Scientist: The target is prefoldin subunit beta from Thermofilaceae: MSVDQQTIAKYQQTLEELRAVTLSIQQYRGRLLEIERTLKALEQSQGGFVYRSMGNILIQTPREEVMKELNSEKELLQLRLEEFTKREKLLRERLASLEKQLRSALPTSSGAG

The starting binder is this nanobody: ELQLVESGGGLVQAGGSLTVSCAASGRTISDSVLGWSRQAPGKERELVAGIASTGRTIYADSVKGRFTISRDNAKNTLYLQMNSLKPEDTAMYYCAALADIGKVGNSLKQRLYWGQGTQVTVSG

Co-folded model of the target and the binder:
Amino acid sequence: MSVDQQTIAKYQQTLEELRAVTLSIQQYRGRLLEIERTLKALEQSQGGFVYRSMGNILIQTPREEVMKELNSEKELLQLRLEEFTKREKLLRERLASLEKQLRSALPTSSGAG
Amino acid sequence: ELQLVESGGGLVQAGGSLTVSCAASGRTISDSVLGWSRQAPGKERELVAGIASTGRTIYADSVKGRFTISRDNAKNTLYLQMNSLKPEDTAMYYCAALADIGKVGNSLKQRLYWGQGTQVTVSG
Repeated sequence: MSVDQQTIAKYQQTLEELRAVTLSIQQYRGRLLEIERTLKALEQSQGGFVYRSMGNILIQTPREEVMKELNSEKELLQLRLEEFTKREKLLRERLASLEKQLRSALPTSSGAG
Repeated sequence: ELQLVESGGGLVQAGGSLTVSCAASGRTISDSVLGWSRQAPGKERELVAGIASTGRTIYADSVKGRFTISRDNAKNTLYLQMNSLKPEDTAMYYCAALADIGKVGNSLKQRLYWGQGTQVTVSG
């Protein structure tokens, strides 16, 4: 495989990875917003218990227990979102670098081979 | 079907060290964000350390410089090394994993898993 063919393959691989990472970021942000809205509603609740849906049944659960679990999930999800955001940035930088390499090779390539 | 089992808890003197482990089974944890939470009697559960799949770590202020989270993907195991232990570190320590469980159409689904905990008691 030539250097130009290797660069094209790497560009395509990077683009595919960036698309997957971007979709994951959207999903993690959506879940994080859902958690934040739920925590806000629970903070305004006066009851000691809430009902959690578990399939077709509702399970009475202490309000404070649900809040603690959601706060823990929020922190781990923030770490995952941070990880994926940094990966997105690195992939965009790599894509830009590969794009520059491909553009400088196109009209004046002297027989890569 | 990811299962997490903590071990290595026990009684330790203040100023001492202890390492707790979390063995994962049912699937690999190499792609997961992992963490340790703790809950003392009558207190809220708090995340004390987290580690991304890339190895990037976060720590609660109360444990920075004393605790080290690490992962061994080949052994499918998460560790928490606790140094300079204090009586306020006494708690049940829980392993957590935020894992992708598959795709539904174009959507990537995630689930948070918890272990049953291992007790760490710091005397003195």

With each chain numbered sequentially, how does the nanobody sit?

Colleague: It lies against a helical surface. Its Val33, Leu47, Ile58 and Leu98 cover a patch formed by target Leu76, Leu77 and Leu79. CDR2 meets target Glu82 and Glu83, while Asp100 in CDR3 forms a salt bridge with target Arg80 and a hydrogen bond with Tyr28. The structures and every shift in binding are computed, with no measurement to confirm them.

Scientist: What does the first trial, tryptophan in place of Ala52 in CDR2, do?

Colleague: It is predicted to impair binding. Alanine only grazes target Leu79, and tryptophan yields no reliable pose, perhaps because its rings lack room.

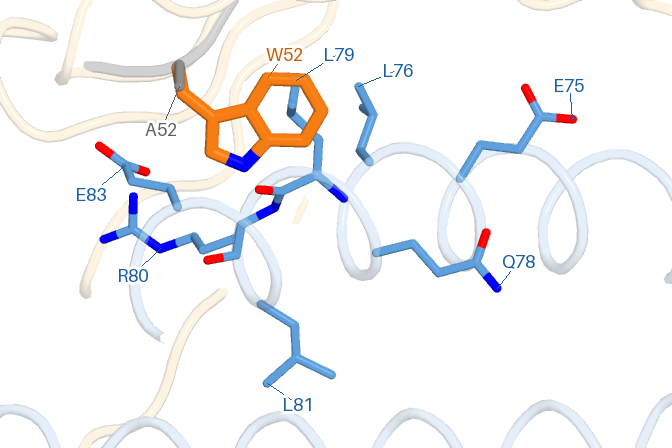
Tryptophan (orange) in place of Ala52 (gray), overlaid on the earlier pose, with target residues including Leu79 and Glu83 in blue. Each close-up shows one of several predicted models, with close polar atoms joined by dashes; the description keeps to bonds found in a majority of the models.

Scientist: And glycine in place of Thr54, in the same loop?

Colleague: Predicted affinity increases greatly, making this the current lead. Threonine rests against target Glu83, whereas glycine hydrogen-bonds to it through the backbone. Binder Ala52 and Arg56 also settle against target Leu79, and the backbone of binder Leu98 bonds to target Arg80. Glycine's flexibility may let the loop sit closer.

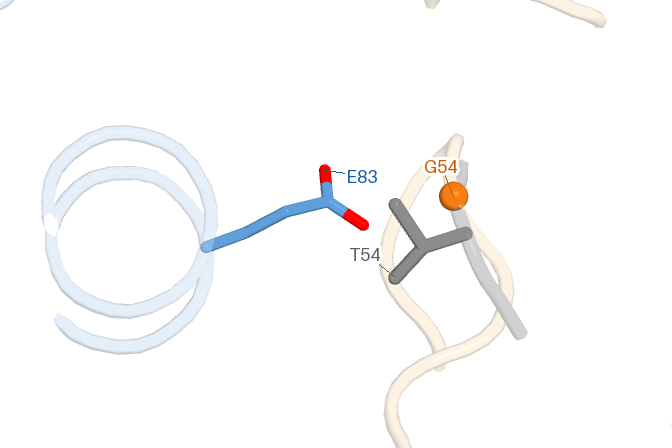
Glycine in place of Thr54, with target Glu83.

Scientist: Next door, what about tyrosine in place of Ser53?

Colleague: The calculation strongly disfavors it. Serine hydrogen-bonds to target Glu83 through both backbone and side chain, while the tyrosine variant cannot be placed with confidence. The ring probably crowds this close approach.

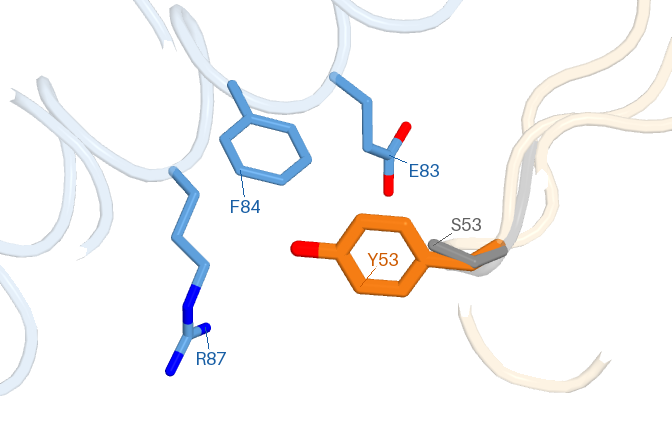
Tyrosine in place of Ser53, with target Glu83, Phe84 and Arg87.

Scientist: How does leucine in place of Val33, in CDR1, fare?

Colleague: It underperforms badly in silico. Valine nestles against target Leu76, Leu79 and Arg80, and leucine gives no dependable pose. Both are hydrophobic, so size or branching seems to matter.

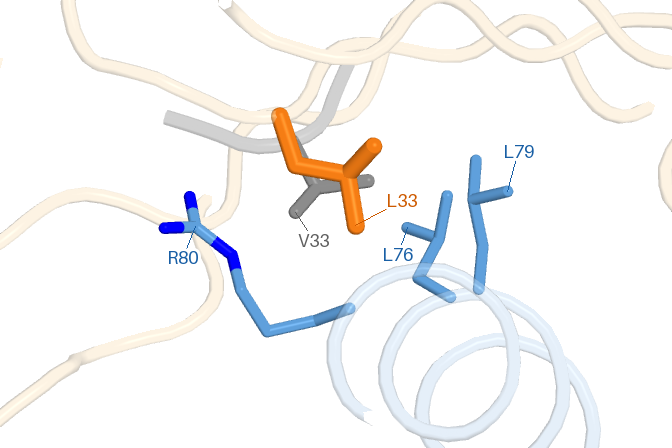
Leucine in place of Val33, with target Leu76, Leu79 and Arg80.

Scientist: What about lysine in place of Ser53?

Colleague: Predicted affinity decreases. The nanobody adopts a different pose, trading serine's bonds to target Glu83 for packing and a backbone hydrogen bond at target Glu75. Like tyrosine, lysine may be too large for the original arrangement.

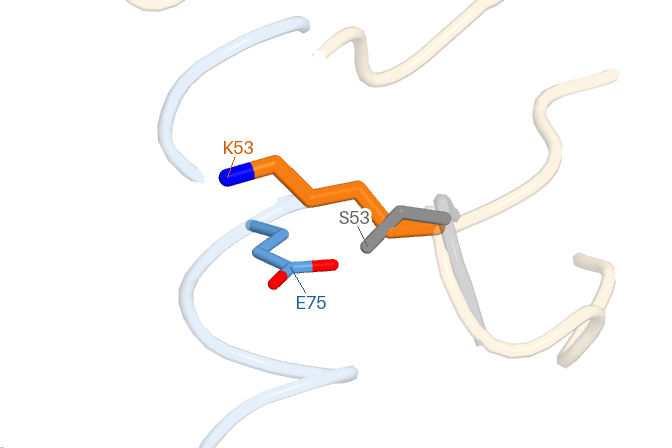
Lysine in place of Ser53, with target Glu75 and the earlier binder overlaid on the new pose.

Scientist: In CDR3, what comes of tyrosine in place of Leu108?

Colleague: It is disfavored by the calculation. Leucine lies against target Gln27 and Tyr28, whereas tyrosine makes only a backbone hydrogen bond to Gln27. The lost packing is a likely cost.

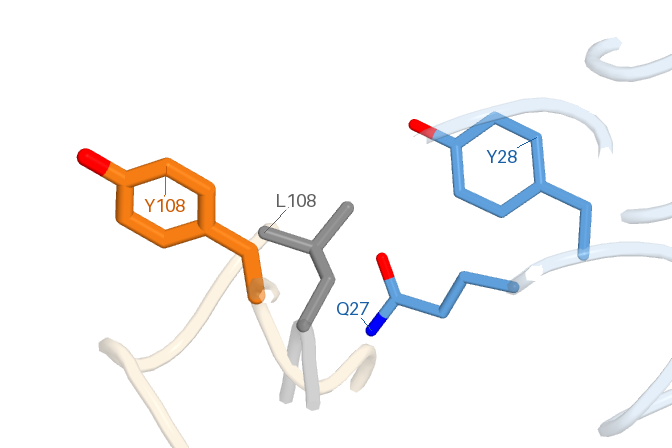
Tyrosine in place of Leu108, with target Gln27 and Tyr28.

Scientist: And glycine in place of Asn106, nearby?

Colleague: That is predicted to impair binding. Asparagine's backbone bonds to target Gln27, but glycine holds no steady contact. Binder Arg45 gains packing against target Lys68, yet Asp100 loses its bond to target Tyr28, and Leu108 leaves target Gln27. Added flexibility may unsettle CDR3.

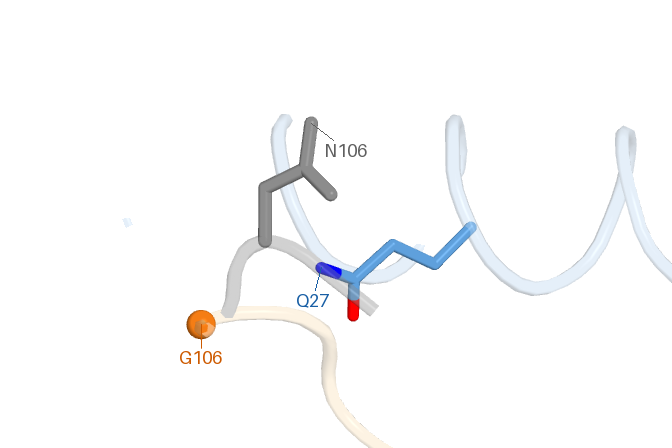
Glycine in place of Asn106, with target Gln27.

Scientist: What happens with tyrosine in place of Gly35, in CDR1?

Colleague: Predicted affinity decreases sharply. Glycine just brushes target Leu76, and no convincing pose emerges with tyrosine. There may be no space for a ring here.

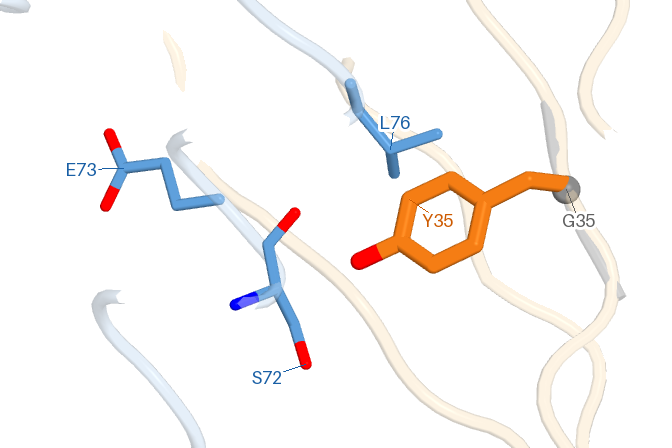
Tyrosine in place of Gly35, overlaid on the earlier pose, with target Ser72, Glu73 and Leu76.

Scientist: How about aspartate in place of Val33 together with phenylalanine in place of Asp100?

Colleague: The pair is strongly disfavored by the calculation, with no trustworthy pose. It removes both valine's nonpolar packing and the carboxylate that engages target Tyr28 and Arg80. This trial cannot separate their effects.

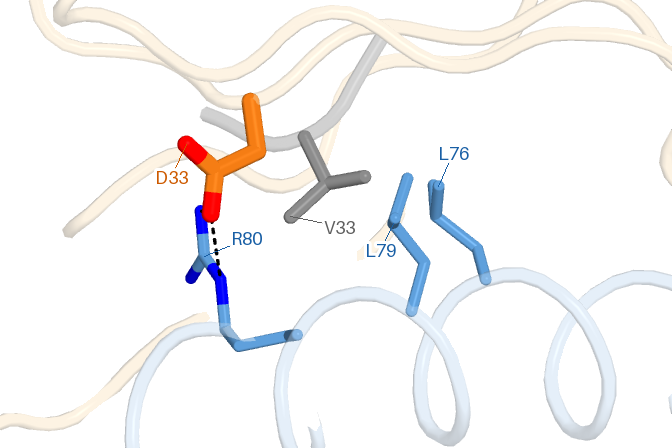
Aspartate in place of Val33 in the paired variant, with target Leu76, Leu79 and Arg80.

Scientist: And aspartate in place of Val33 alone?

Colleague: It too is predicted to impair binding severely, and its pose is again uncertain. This substitution is enough by itself, plausibly because it puts a charge where valine meets the target's leucines. The effect of binder Phe100 remains unknown.

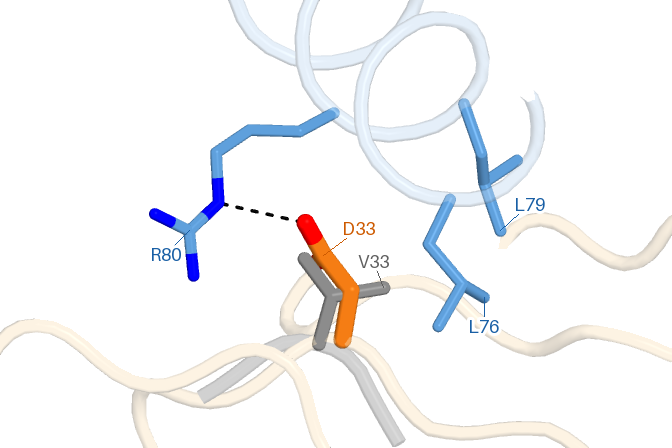
Aspartate in place of Val33, with target Leu76, Leu79 and Arg80.

Scientist: What does glutamate in place of Val33 do?

Colleague: It underperforms the current lead in silico. Glutamate keeps valine's packing partners and adds a salt bridge to target Arg80. However, binder Ser53 and Gly54 each lose a hydrogen bond to target Glu83, and Asp100 loses its bond to target Tyr28. The new bridge apparently cannot repay that disruption.

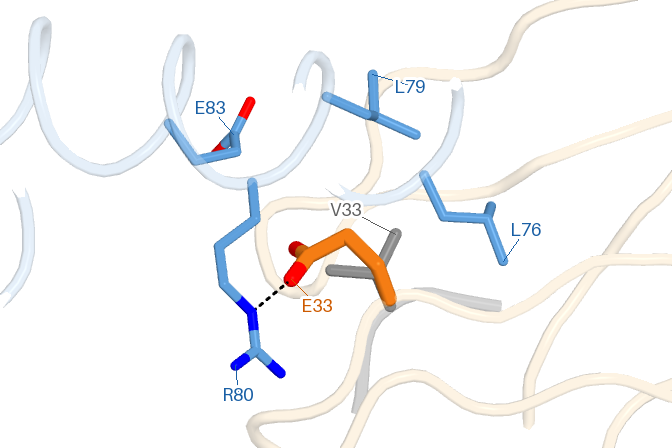
Glutamate in place of Val33, with target Leu76, Leu79, Arg80 and Glu83.

Scientist: In CDR2, how does methionine in place of Gly50 compare?

Colleague: Predicted affinity decreases. Glycine scarcely reaches target Leu79, while methionine presses against target Glu75 and Leu76. Meanwhile binder Arg56 leaves target Leu79, and Gln110 loses a hydrogen bond to target Arg80. The added bulk may displace contacts elsewhere.

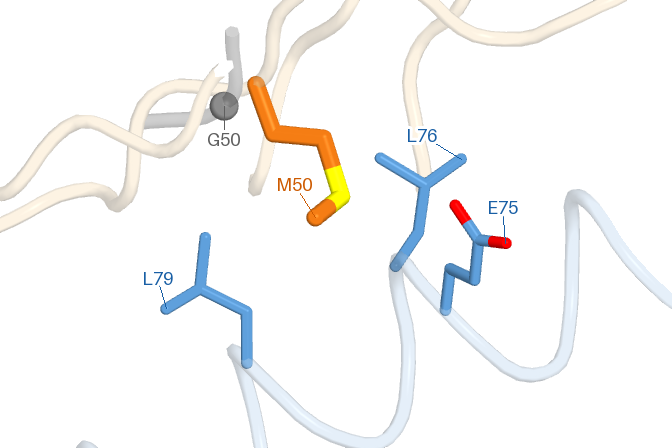
Methionine in place of Gly50, with target Glu75, Leu76 and Leu79.

Scientist: What about tyrosine in place of Ser53 combined with glutamine in place of Leu98?

Colleague: The combination underperforms by a wide margin in silico and has no reliable pose. Leu98, in CDR3, covers target Glu73, Leu76 and Leu77, which a polar side chain may do less well. But the tyrosine alone carries a large penalty, so glutamine's share is unclear.

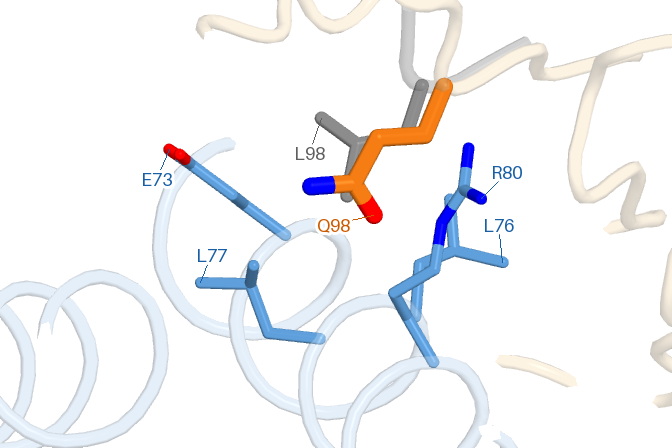
Glutamine in place of Leu98, with target Glu73, Leu76, Leu77 and Arg80.

Scientist: And lysine in place of Ile58, in CDR2?

Colleague: It is predicted to improve binding and joins Gly54 in the current lead. Both side chains lean on target Leu79, so the contacts do not explain the gain. A positive charge might suit this glutamate-rich surface, though no new salt bridge appears.

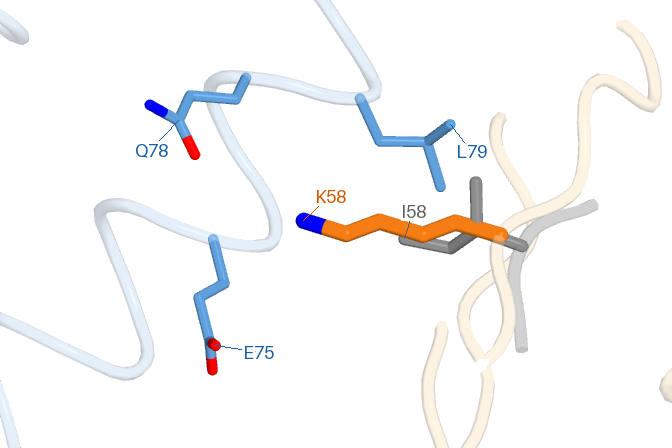
Lysine in place of Ile58, with target Glu75, Gln78 and Leu79.

Scientist: How does leucine in place of Gln110, in CDR3, do?

Colleague: The calculation disfavors it. Leucine still touches target Tyr28 but cannot reproduce glutamine's hydrogen bond to target Arg80. Backbone bonds from binder Gly55 to target Glu83 and from Leu98 to target Arg80 also go, as does Arg56's packing against target Glu82. The amide may help hold the wider interface in position.

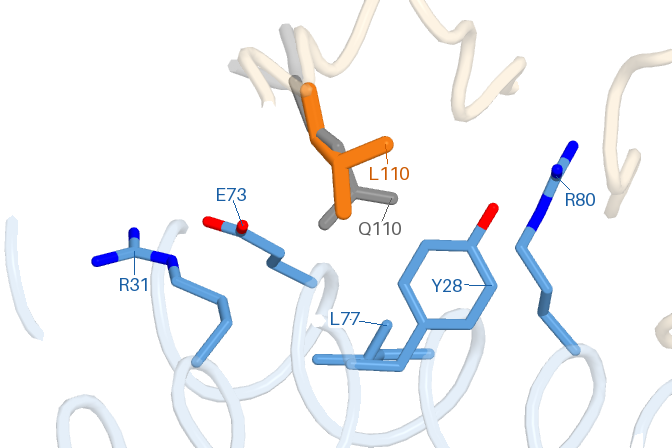
Leucine in place of Gln110, with target residues including Tyr28 and Arg80.

Scientist: What of histidine in place of Val33?

Colleague: Predicted affinity decreases steeply. Valine's fit against target Leu76, Leu79 and Arg80 gives way to an uncertain pose. Taken with leucine, aspartate and glutamate, this suggests the site prefers something both compact and nonpolar.

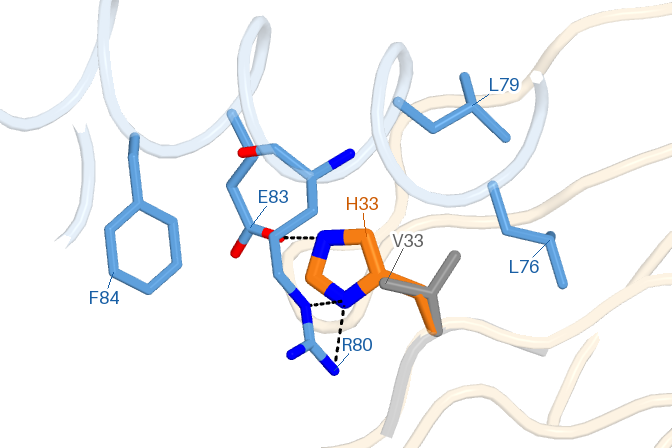
Histidine in place of Val33, with target residues including Leu76, Leu79 and Arg80.

Scientist: And leucine in place of Arg56 together with isoleucine in place of Leu108?

Colleague: The pair outperforms the current lead in silico, and both are kept. In CDR2, Leu56 retains arginine's packing against target Leu79, Glu82 and Glu83, adds a backbone bond to Glu83, and removes a positive charge beside target Lys86. Ile108 keeps the contacts with target Gln27 and Tyr28, and binder Asp100 gains packing against that tyrosine. Relief of charge repulsion is plausible, but neither substitution can be credited alone.

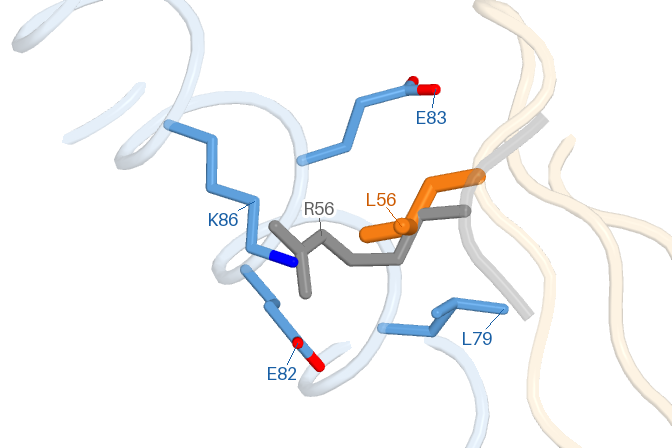
Leucine in place of Arg56, with target Leu79, Glu82, Glu83 and Lys86.

Scientist: Which design ranks highest overall?

Colleague: The one carrying Gly54, Leu56, Lys58 and Ile108. The calculation strongly favors it over the start, and its interface is predicted with confidence. Its sequence is: ELQLVESGGGLVQAGGSLTVSCAASGRTISDSVLGWSRQAPGKERELVAGIASGGLTKYADSVKGRFTISRDNAKNTLYLQMNSLKPEDTAMYYCAALADIGKVGNSIKQRLYWGQGTQVTVSG

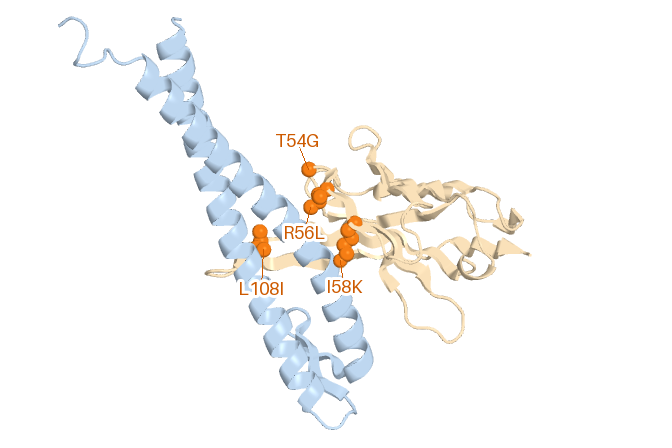
The final complex, with the target pale blue, the binder pale orange and the side chains that differ from the start as orange spheres.

Scientist: So what does this target want from a binder?

Colleague: The predictions favor close-fitting nonpolar cover for target Leu76, Leu77 and Leu79, supplied by binder Val33, Leu47, Ala52 and Leu98. Around target Glu83, they favor a small hydrogen-bonding serine at binder position 53 and glycine at 54, with the CDR2 backbone doing much of the bonding. Lysine is preferred to isoleucine at 58, and leucine at 56 is favored at least alongside isoleucine at 108.

In CDR3, the favored designs keep polar Asp100 and Gln110 facing target Arg80 and Tyr28, an aliphatic side chain at 108, and asparagine rather than glycine at 106. The predictions argue against bulk at binder positions 35, 50, 52 and 53, tyrosine at 108, and larger or charged residues at 33. Even a new salt bridge or extra packing can be disfavored when existing hydrogen bonds are lost with it.